Nanobody substitutions against a Spirochaetota helix-turn-helix domain protein

The target is a helix-turn-helix domain protein from Spirochaetota, possibly a single domain of it: MSDSEVCQVNDSNDEVMDIERAARFLKCGTSTLYRYVCHRSIPCIKMGSRTLFKRSDLLVWLDQYRRDPVGFLPPGRQVS

The starting nanobody, numbered sequentially rather than by an antibody scheme, is: QVQLQESGGGLVQAGGSLRLSCAASGSDDIPLYEGWYRQAPGKQRELVAAIDLLDKAYYANSVKGRFTISRDNAANTVYLQMNSLKPEDTAVYYCNVVELDPIGRLYDYWGQGTQVTVSS

In silico complex, binder last:
Amino acid sequence: MSDSEVCQVNDSNDEVMDIERAARFLKCGTSTLYRYVCHRSIPCIKMGSRTLFKRSDLLVWLDQYRRDPVGFLPPGRQVS
Amino acid sequence: QVQLQESGGGLVQAGGSLRLSCAASGSDDIPLYEGWYRQAPGKQRELVAAIDLLDKAYYANSVKGRFTISRDNAANTVYLQMNSLKPEDTAVYYCNVVELDPIGRLYDYWGQGTQVTVSS
Repeated sequence: MSDSEVCQVNDSNDEVMDIERAARFLKCGTSTLYRYVCHRSIPCIKMGSRTLFKRSDLLVWLDQYRRDPVGFLPPGRQVS
Repeated sequence: QVQLQESGGGLVQAGGSLRLSCAASGSDDIPLYEGWYRQAPGKQRELVAAIDLLDKAYYANSVKGRFTISRDNAANTVYLQMNSLKPEDTAVYYCNVVELDPIGRLYDYWGQGTQVTVSS
């Protein structure tokens, strides 16, 4: 078993964040982050009354909005 | 409503340096990209530099190695350090922020611009 396959991170390196840590990670306000949650536009984990976020889920989610260097033009629909 | 205030422009001789600043206020939406565009007289606005949410920087080929973008999150300010300036860099420089809103739409916000003039 190779070291790279054993190095797939889960709990210890796949940080689970509360609302305040997730807001700092996304550089937005906590009330703003709750609006993303209310619109179901951001991946989160509901555990009773708590809302949590996995770092890996947020990175995948952000990737869908990535502009590559060629795509730094005014907004419009992105093409492959 | 996001408001962007640029500063730091001016007149400089070729080979000189300037540092532009862009202070942002008025919104807490996710700032996917922050950066700088420029527009010379009679030309279209072009990308100069951008920095993404993960602090990766992107540069136009014409400025690579001479310009550096950076961000101070505590001051809510983005900087453009411009070294080894050339007359071709003469333009109005615009700060830009691309925000992701809660329903997944992207919005561009622009400053009023700051003039940079490089004399030969």

Nothing here was tested experimentally; all structures and binding effects are model predictions.

The first trial, L100W in CDR3, greatly reduces predicted binding. The binder's Leu100 lies against the target's helical Tyr36, Trp61 and Tyr65, and its backbone hydrogen-bonds to Tyr36. With tryptophan, the model cannot place the binder reliably. The large, rigid indole may not fit among these aromatic side chains.

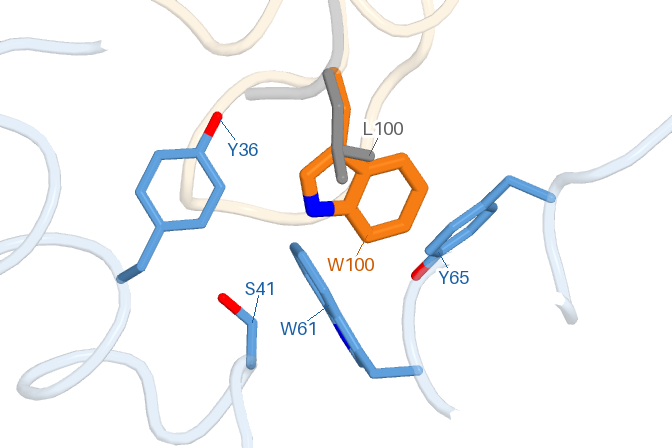
L100W with target Tyr36, Ser41, Trp61 and Tyr65, showing the old side chain in gray, the new in orange and the target's residues in blue. The close-ups each come from a single predicted structure, whose polar contacts are dashed; only those that persist from model to model count as bonds in the text.

With Y58F in CDR2, predicted binding is essentially unchanged. Either ring rests on the target's Pro69, so the hydroxyl appears dispensable. The parent sequence keeps its tyrosine.

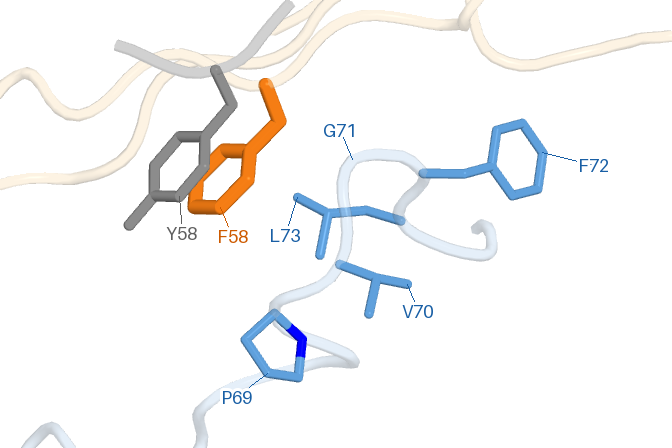
Y58F with the target stretch from Pro69 to Leu73.

I30L/L32S/L53I, spanning CDR1 and CDR2, sharply reduces predicted binding. The binder's Ile30 nestles among target Leu26, Cys28, Tyr36 and Trp61, with a backbone hydrogen bond to Tyr36, whereas leucine only grazes Thr32 and Tyr36. Ser32 gives up the contact Leu32 makes with target Tyr65, and Ile53 leaves target Leu26 and Lys27 for Leu62 and Tyr65. The binder shifts position. Lost hydrophobic contact is a plausible cause, though no single substitution can be blamed.

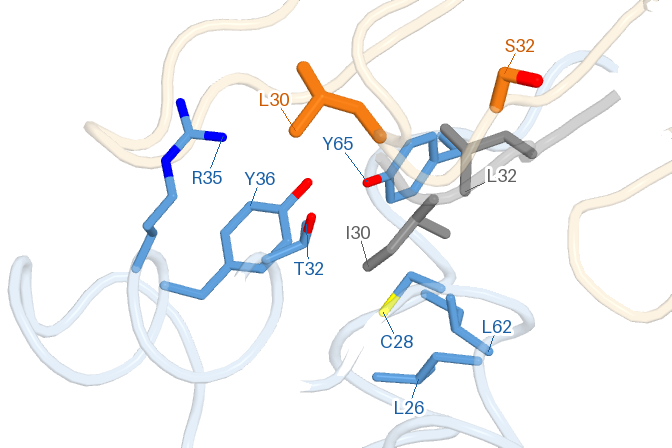
I30L/L32S with target Leu26, Cys28, Thr32, Arg35, Tyr36, Leu62 and Tyr65.

I103L in CDR3 leaves predicted binding about unchanged. Both isomers touch the target's His39, which seems indifferent to where the side chain branches. Ile103 stays.

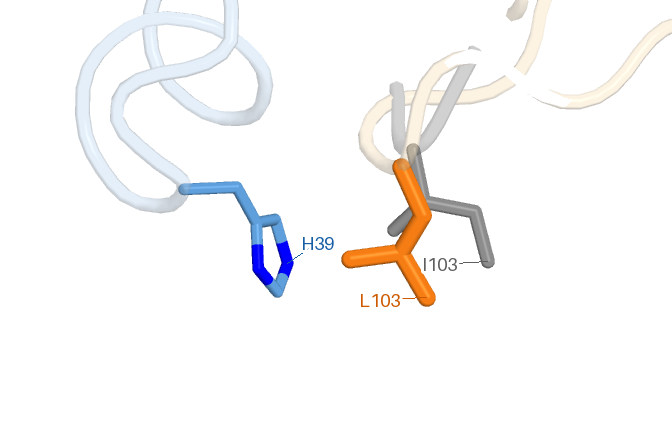
I103L beside target His39.

Predicted binding is improved by L53V in CDR2. Valine keeps leucine's contacts with target Leu26, Lys27 and Leu62 and adds a backbone hydrogen bond to Lys27. Nearby, the binder's Leu54 reaches target Leu62 and its Asp55 forms a salt bridge with Lys27. The shorter side chain probably lets the loop settle closer. This variant becomes the parent sequence.

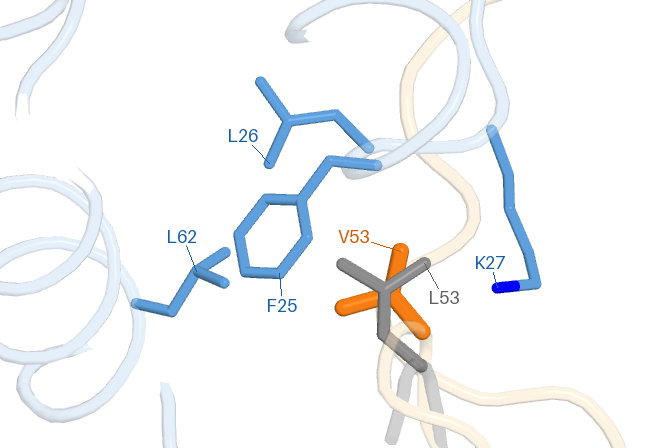
L53V with target Phe25, Leu26, Lys27 and Leu62.

The next trial, I30T/Y58N/L100H, greatly reduces predicted binding. No dependable pose emerges, so the new contacts are unknown. Polar residues replace both aliphatic side chains that meet target Tyr36 and Trp61, as well as the ring against Pro69. Burying polar groups there is likely costly, but the substitutions cannot be separated.

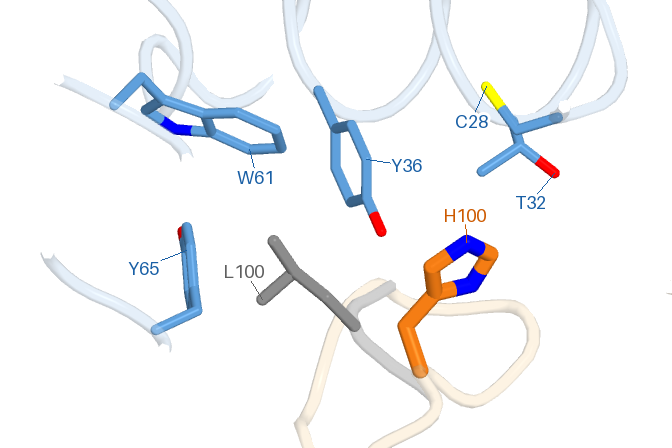
L100H with target Cys28, Thr32, Tyr36, Trp61 and Tyr65.

Y107F in CDR3 leaves predicted binding practically unchanged. The binder's Tyr107 touches Gln78 and Val79 in the target's C-terminal tail, while phenylalanine holds no lasting contact. The binder's Tyr58 also leaves target Pro69, without evident cost.

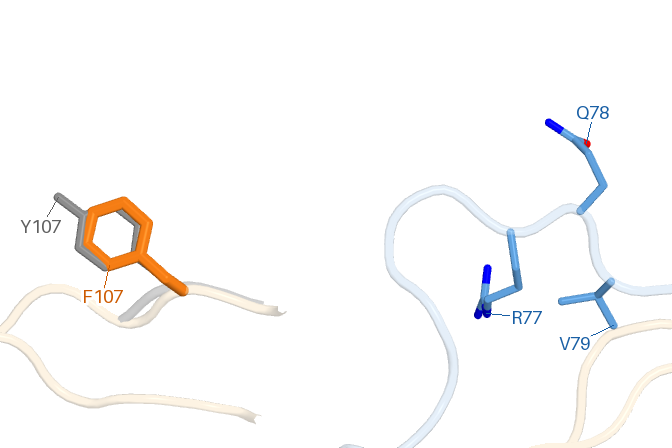
Y107F with target Arg77, Gln78 and Val79.

With Y107D, predicted binding is again about unchanged. Aspartate also loses the tail contacts. Since neither a nonpolar ring nor a small acid makes a difference, those contacts probably contribute little. Neither substitution is kept.

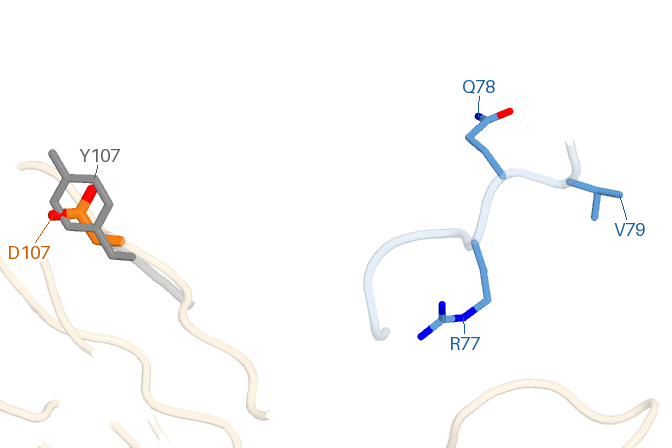
Y107D with target Arg77, Gln78 and Val79.

Under V53Q/L100Y/P102Y, predicted binding is severely reduced, and the binder's placement becomes uncertain. Its Pro102 normally sits against target Arg35 and Tyr36, with a backbone hydrogen bond to Ser41. Two tyrosines could crowd this part of CDR3, while glutamine brings a longer, polar side chain to valine's site by target Leu26 and Leu62. Any of these might be responsible.

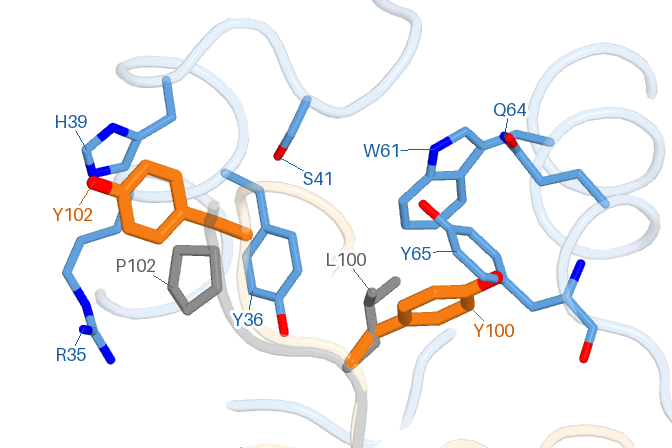
L100Y/P102Y laid onto the parent's pose, with target Arg35, Tyr36, His39, Ser41, Trp61, Gln64 and Tyr65.

L32I/P102K/Y107F greatly reduces predicted binding. The binder's Ile32 only brushes target Leu62 and Tyr65. Lys102 keeps the backbone bond to target Ser41 but puts a positive charge near Arg35. The binder's Ile30 loses its bond to Tyr36, although Asp28 and Asp29 gain hydrogen bonds. Because Y107F is neutral alone, suspicion falls on the other two substitutions, through looser contact or charge repulsion.

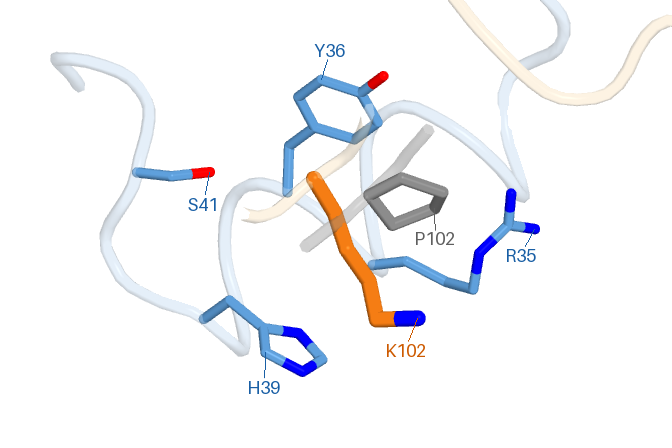
P102K with target Arg35, Tyr36, His39 and Ser41.

Predicted binding is much reduced with P31Y/L100F/Y109S. In CDR1, Tyr31 loses proline's contact with target Lys27, and the binder's Val53 loses its own close contact there. Phe100 retains leucine's interactions and also reaches target Ser41, while binder position 109 makes no persistent contact either way. The loosening around Lys27 may matter, but the contacts do not identify a culprit.

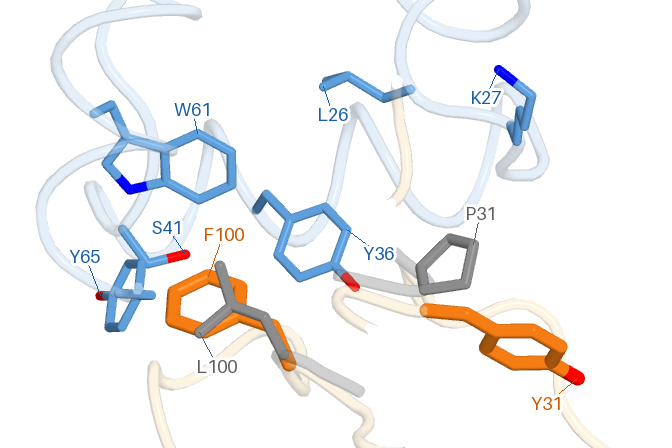
L100F/P31Y with target Leu26, Lys27, Tyr36, Ser41, Trp61 and Tyr65.

G104L in CDR3 improves predicted binding. Glycine scarcely reaches the target's Tyr65, whereas leucine lies against Ser41, Trp61 and Tyr65, apparently covering aromatic surface that was underused. The binder's Tyr58 gains contact with target Phe72, and its Leu100 no longer rests on Tyr36 but keeps the backbone bond. The parent sequence now carries L53V/G104L.

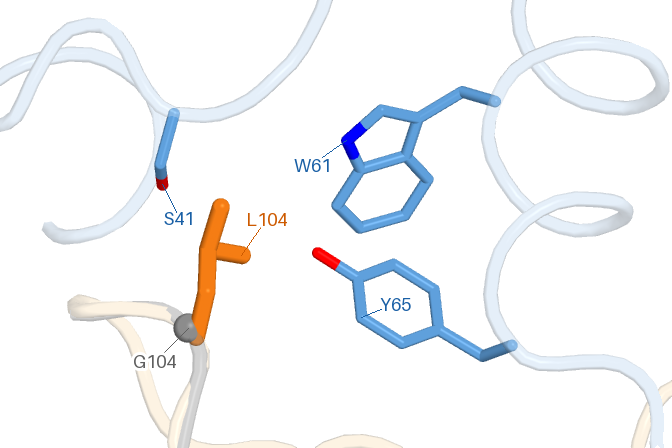
G104L with target Ser41, Trp61 and Tyr65.

With I30M/L54I/L100Y, predicted binding is heavily reduced. The binder's Met30 trades target Cys28 for Leu62, and Ile54 keeps Phe25 and Leu59 but loses Leu62. Tyr100 fits against the target's aromatic residues and hydrogen-bonds to Ser41, while the binder's Pro102 loses its own Ser41 bond and its Arg35 contact. Tyrosine may be displacing its neighbor, though the other substitutions could contribute.

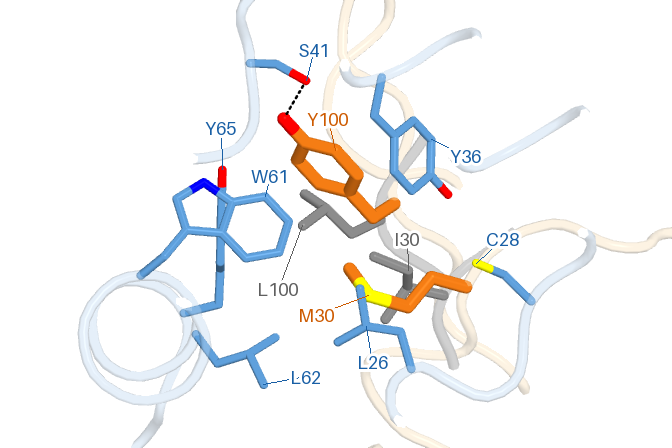
I30M/L100Y with target Leu26, Cys28, Tyr36, Ser41, Trp61, Leu62 and Tyr65.

P31Q/L32F/D52Y sharply reduces predicted binding, and the model finds no trustworthy arrangement. In the parent sequence, Pro31 meets target Lys27, Leu32 meets Tyr65, and Asp52 in CDR2 forms a salt bridge with Arg66. Removing that charge, adding bulky rings and freeing the proline's backbone are all possible causes.

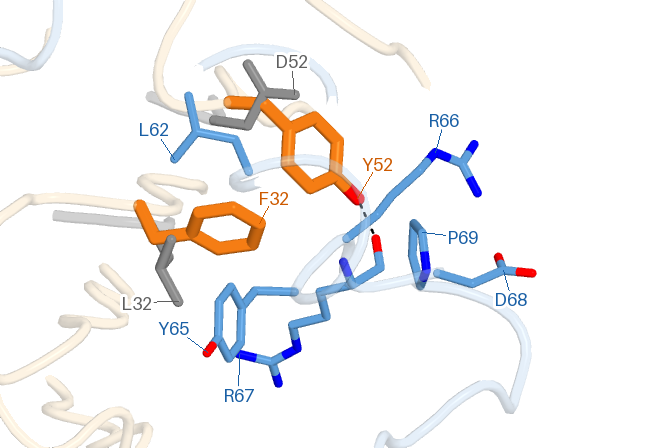
L32F/D52Y with target Leu62 and Tyr65 through Pro69.

For D29G/Y33F/V98R, predicted binding is improved. Binder position 29 touches the target only lightly, before and after. Phe33 cannot make tyrosine's hydrogen bond to the target's Arg67 backbone and lies along Arg66, Arg67 and Pro69. Arg98 in CDR3 reaches target Phe72, where valine had no stable contact. The pose shifts: the binder's Leu47 and Ala50 leave Phe72, Leu47 meets Val70, and Leu54 gains Arg66. A better fit to this target loop may explain the gain, but the credit belongs to the set. All three join the parent sequence.

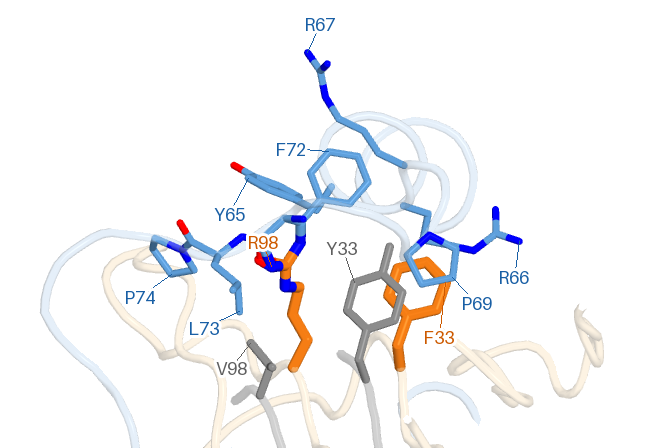
Y33F/V98R with target Tyr65, Arg66, Arg67, Pro69, Phe72, Leu73 and Pro74.

L100H greatly reduces predicted binding. Histidine adds hydrogen bonds to target Tyr36 and Tyr65, and the binder's Asp101 gains a salt bridge with Arg35. However, the backbone bonds from binder Ile30 to Tyr36 and from Pro102 to Ser41 disappear, as does Phe33's contact with Arg67. As with the other rings tried here, a flat, rigid side chain seems to suit the site less well than leucine. The substitution is dropped.

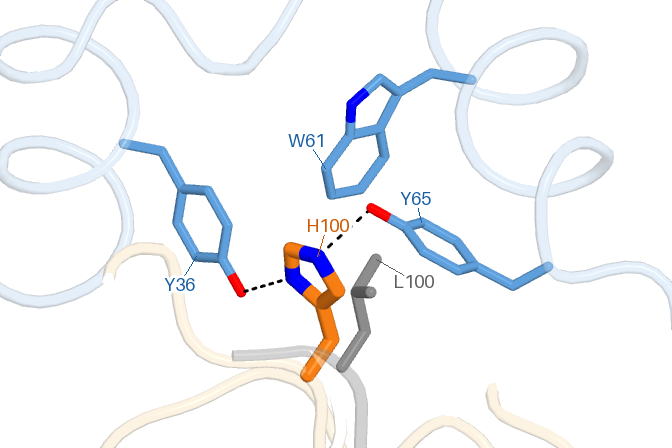
L100H with target Tyr36, Trp61 and Tyr65.

The best design carries D29G/Y33F/L53V/V98R/G104L, with a confidently modelled interface and predicted binding greatly improved over the start: QVQLQESGGGLVQAGGSLRLSCAASGSDGIPLFEGWYRQAPGKQRELVAAIDVLDKAYYANSVKGRFTISRDNAANTVYLQMNSLKPEDTAVYYCNVRELDPILRLYDYWGQGTQVTVSS

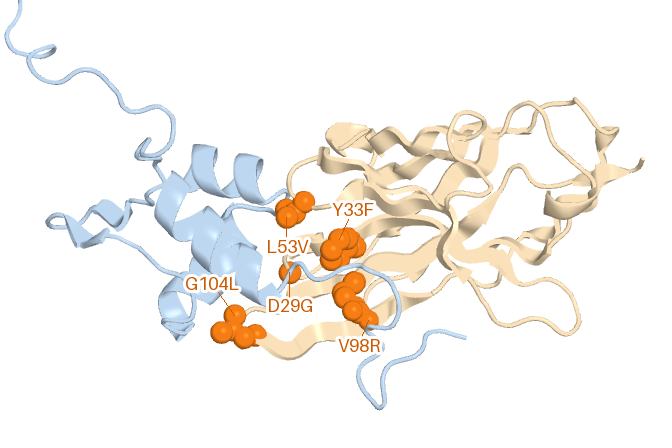
The final complex, with the target in pale blue, the binder in pale orange and side chains that differ from the start as orange spheres.

The predictions favor aliphatic side chains against this target's hydrophobic helical surface: binder Ile30 by Leu26, Tyr36 and Trp61, Leu100 and Leu104 over Trp61 and Tyr65, Leu32 by Tyr65, and Leu54 by Phe25, Leu59 and Leu62. Valine is preferred to leucine at binder position 53. The best model also has prolines at binder positions 31 and 102, backbone bonds to target Lys27, Tyr36 and Ser41, and binder Asp28, Asp52 and Asp55 paired with Arg35, Arg66 and Lys27, respectively. Binder Phe33 and Arg98, favored together with Gly29, engage the target loop from Arg66 to Phe72. Binder positions 58 and 103 tolerate conservative changes, and 107 even accepts an acid.

Above all, the predictions argue against rings at binder position 100, where tryptophan and histidine each do harm alone and every variant with phenylalanine or tyrosine fares poorly. Replacing binder residues 30 to 32, removing Asp52 or placing a positive charge near target Arg35 also looks unfavorable, though that evidence comes only from combined substitutions.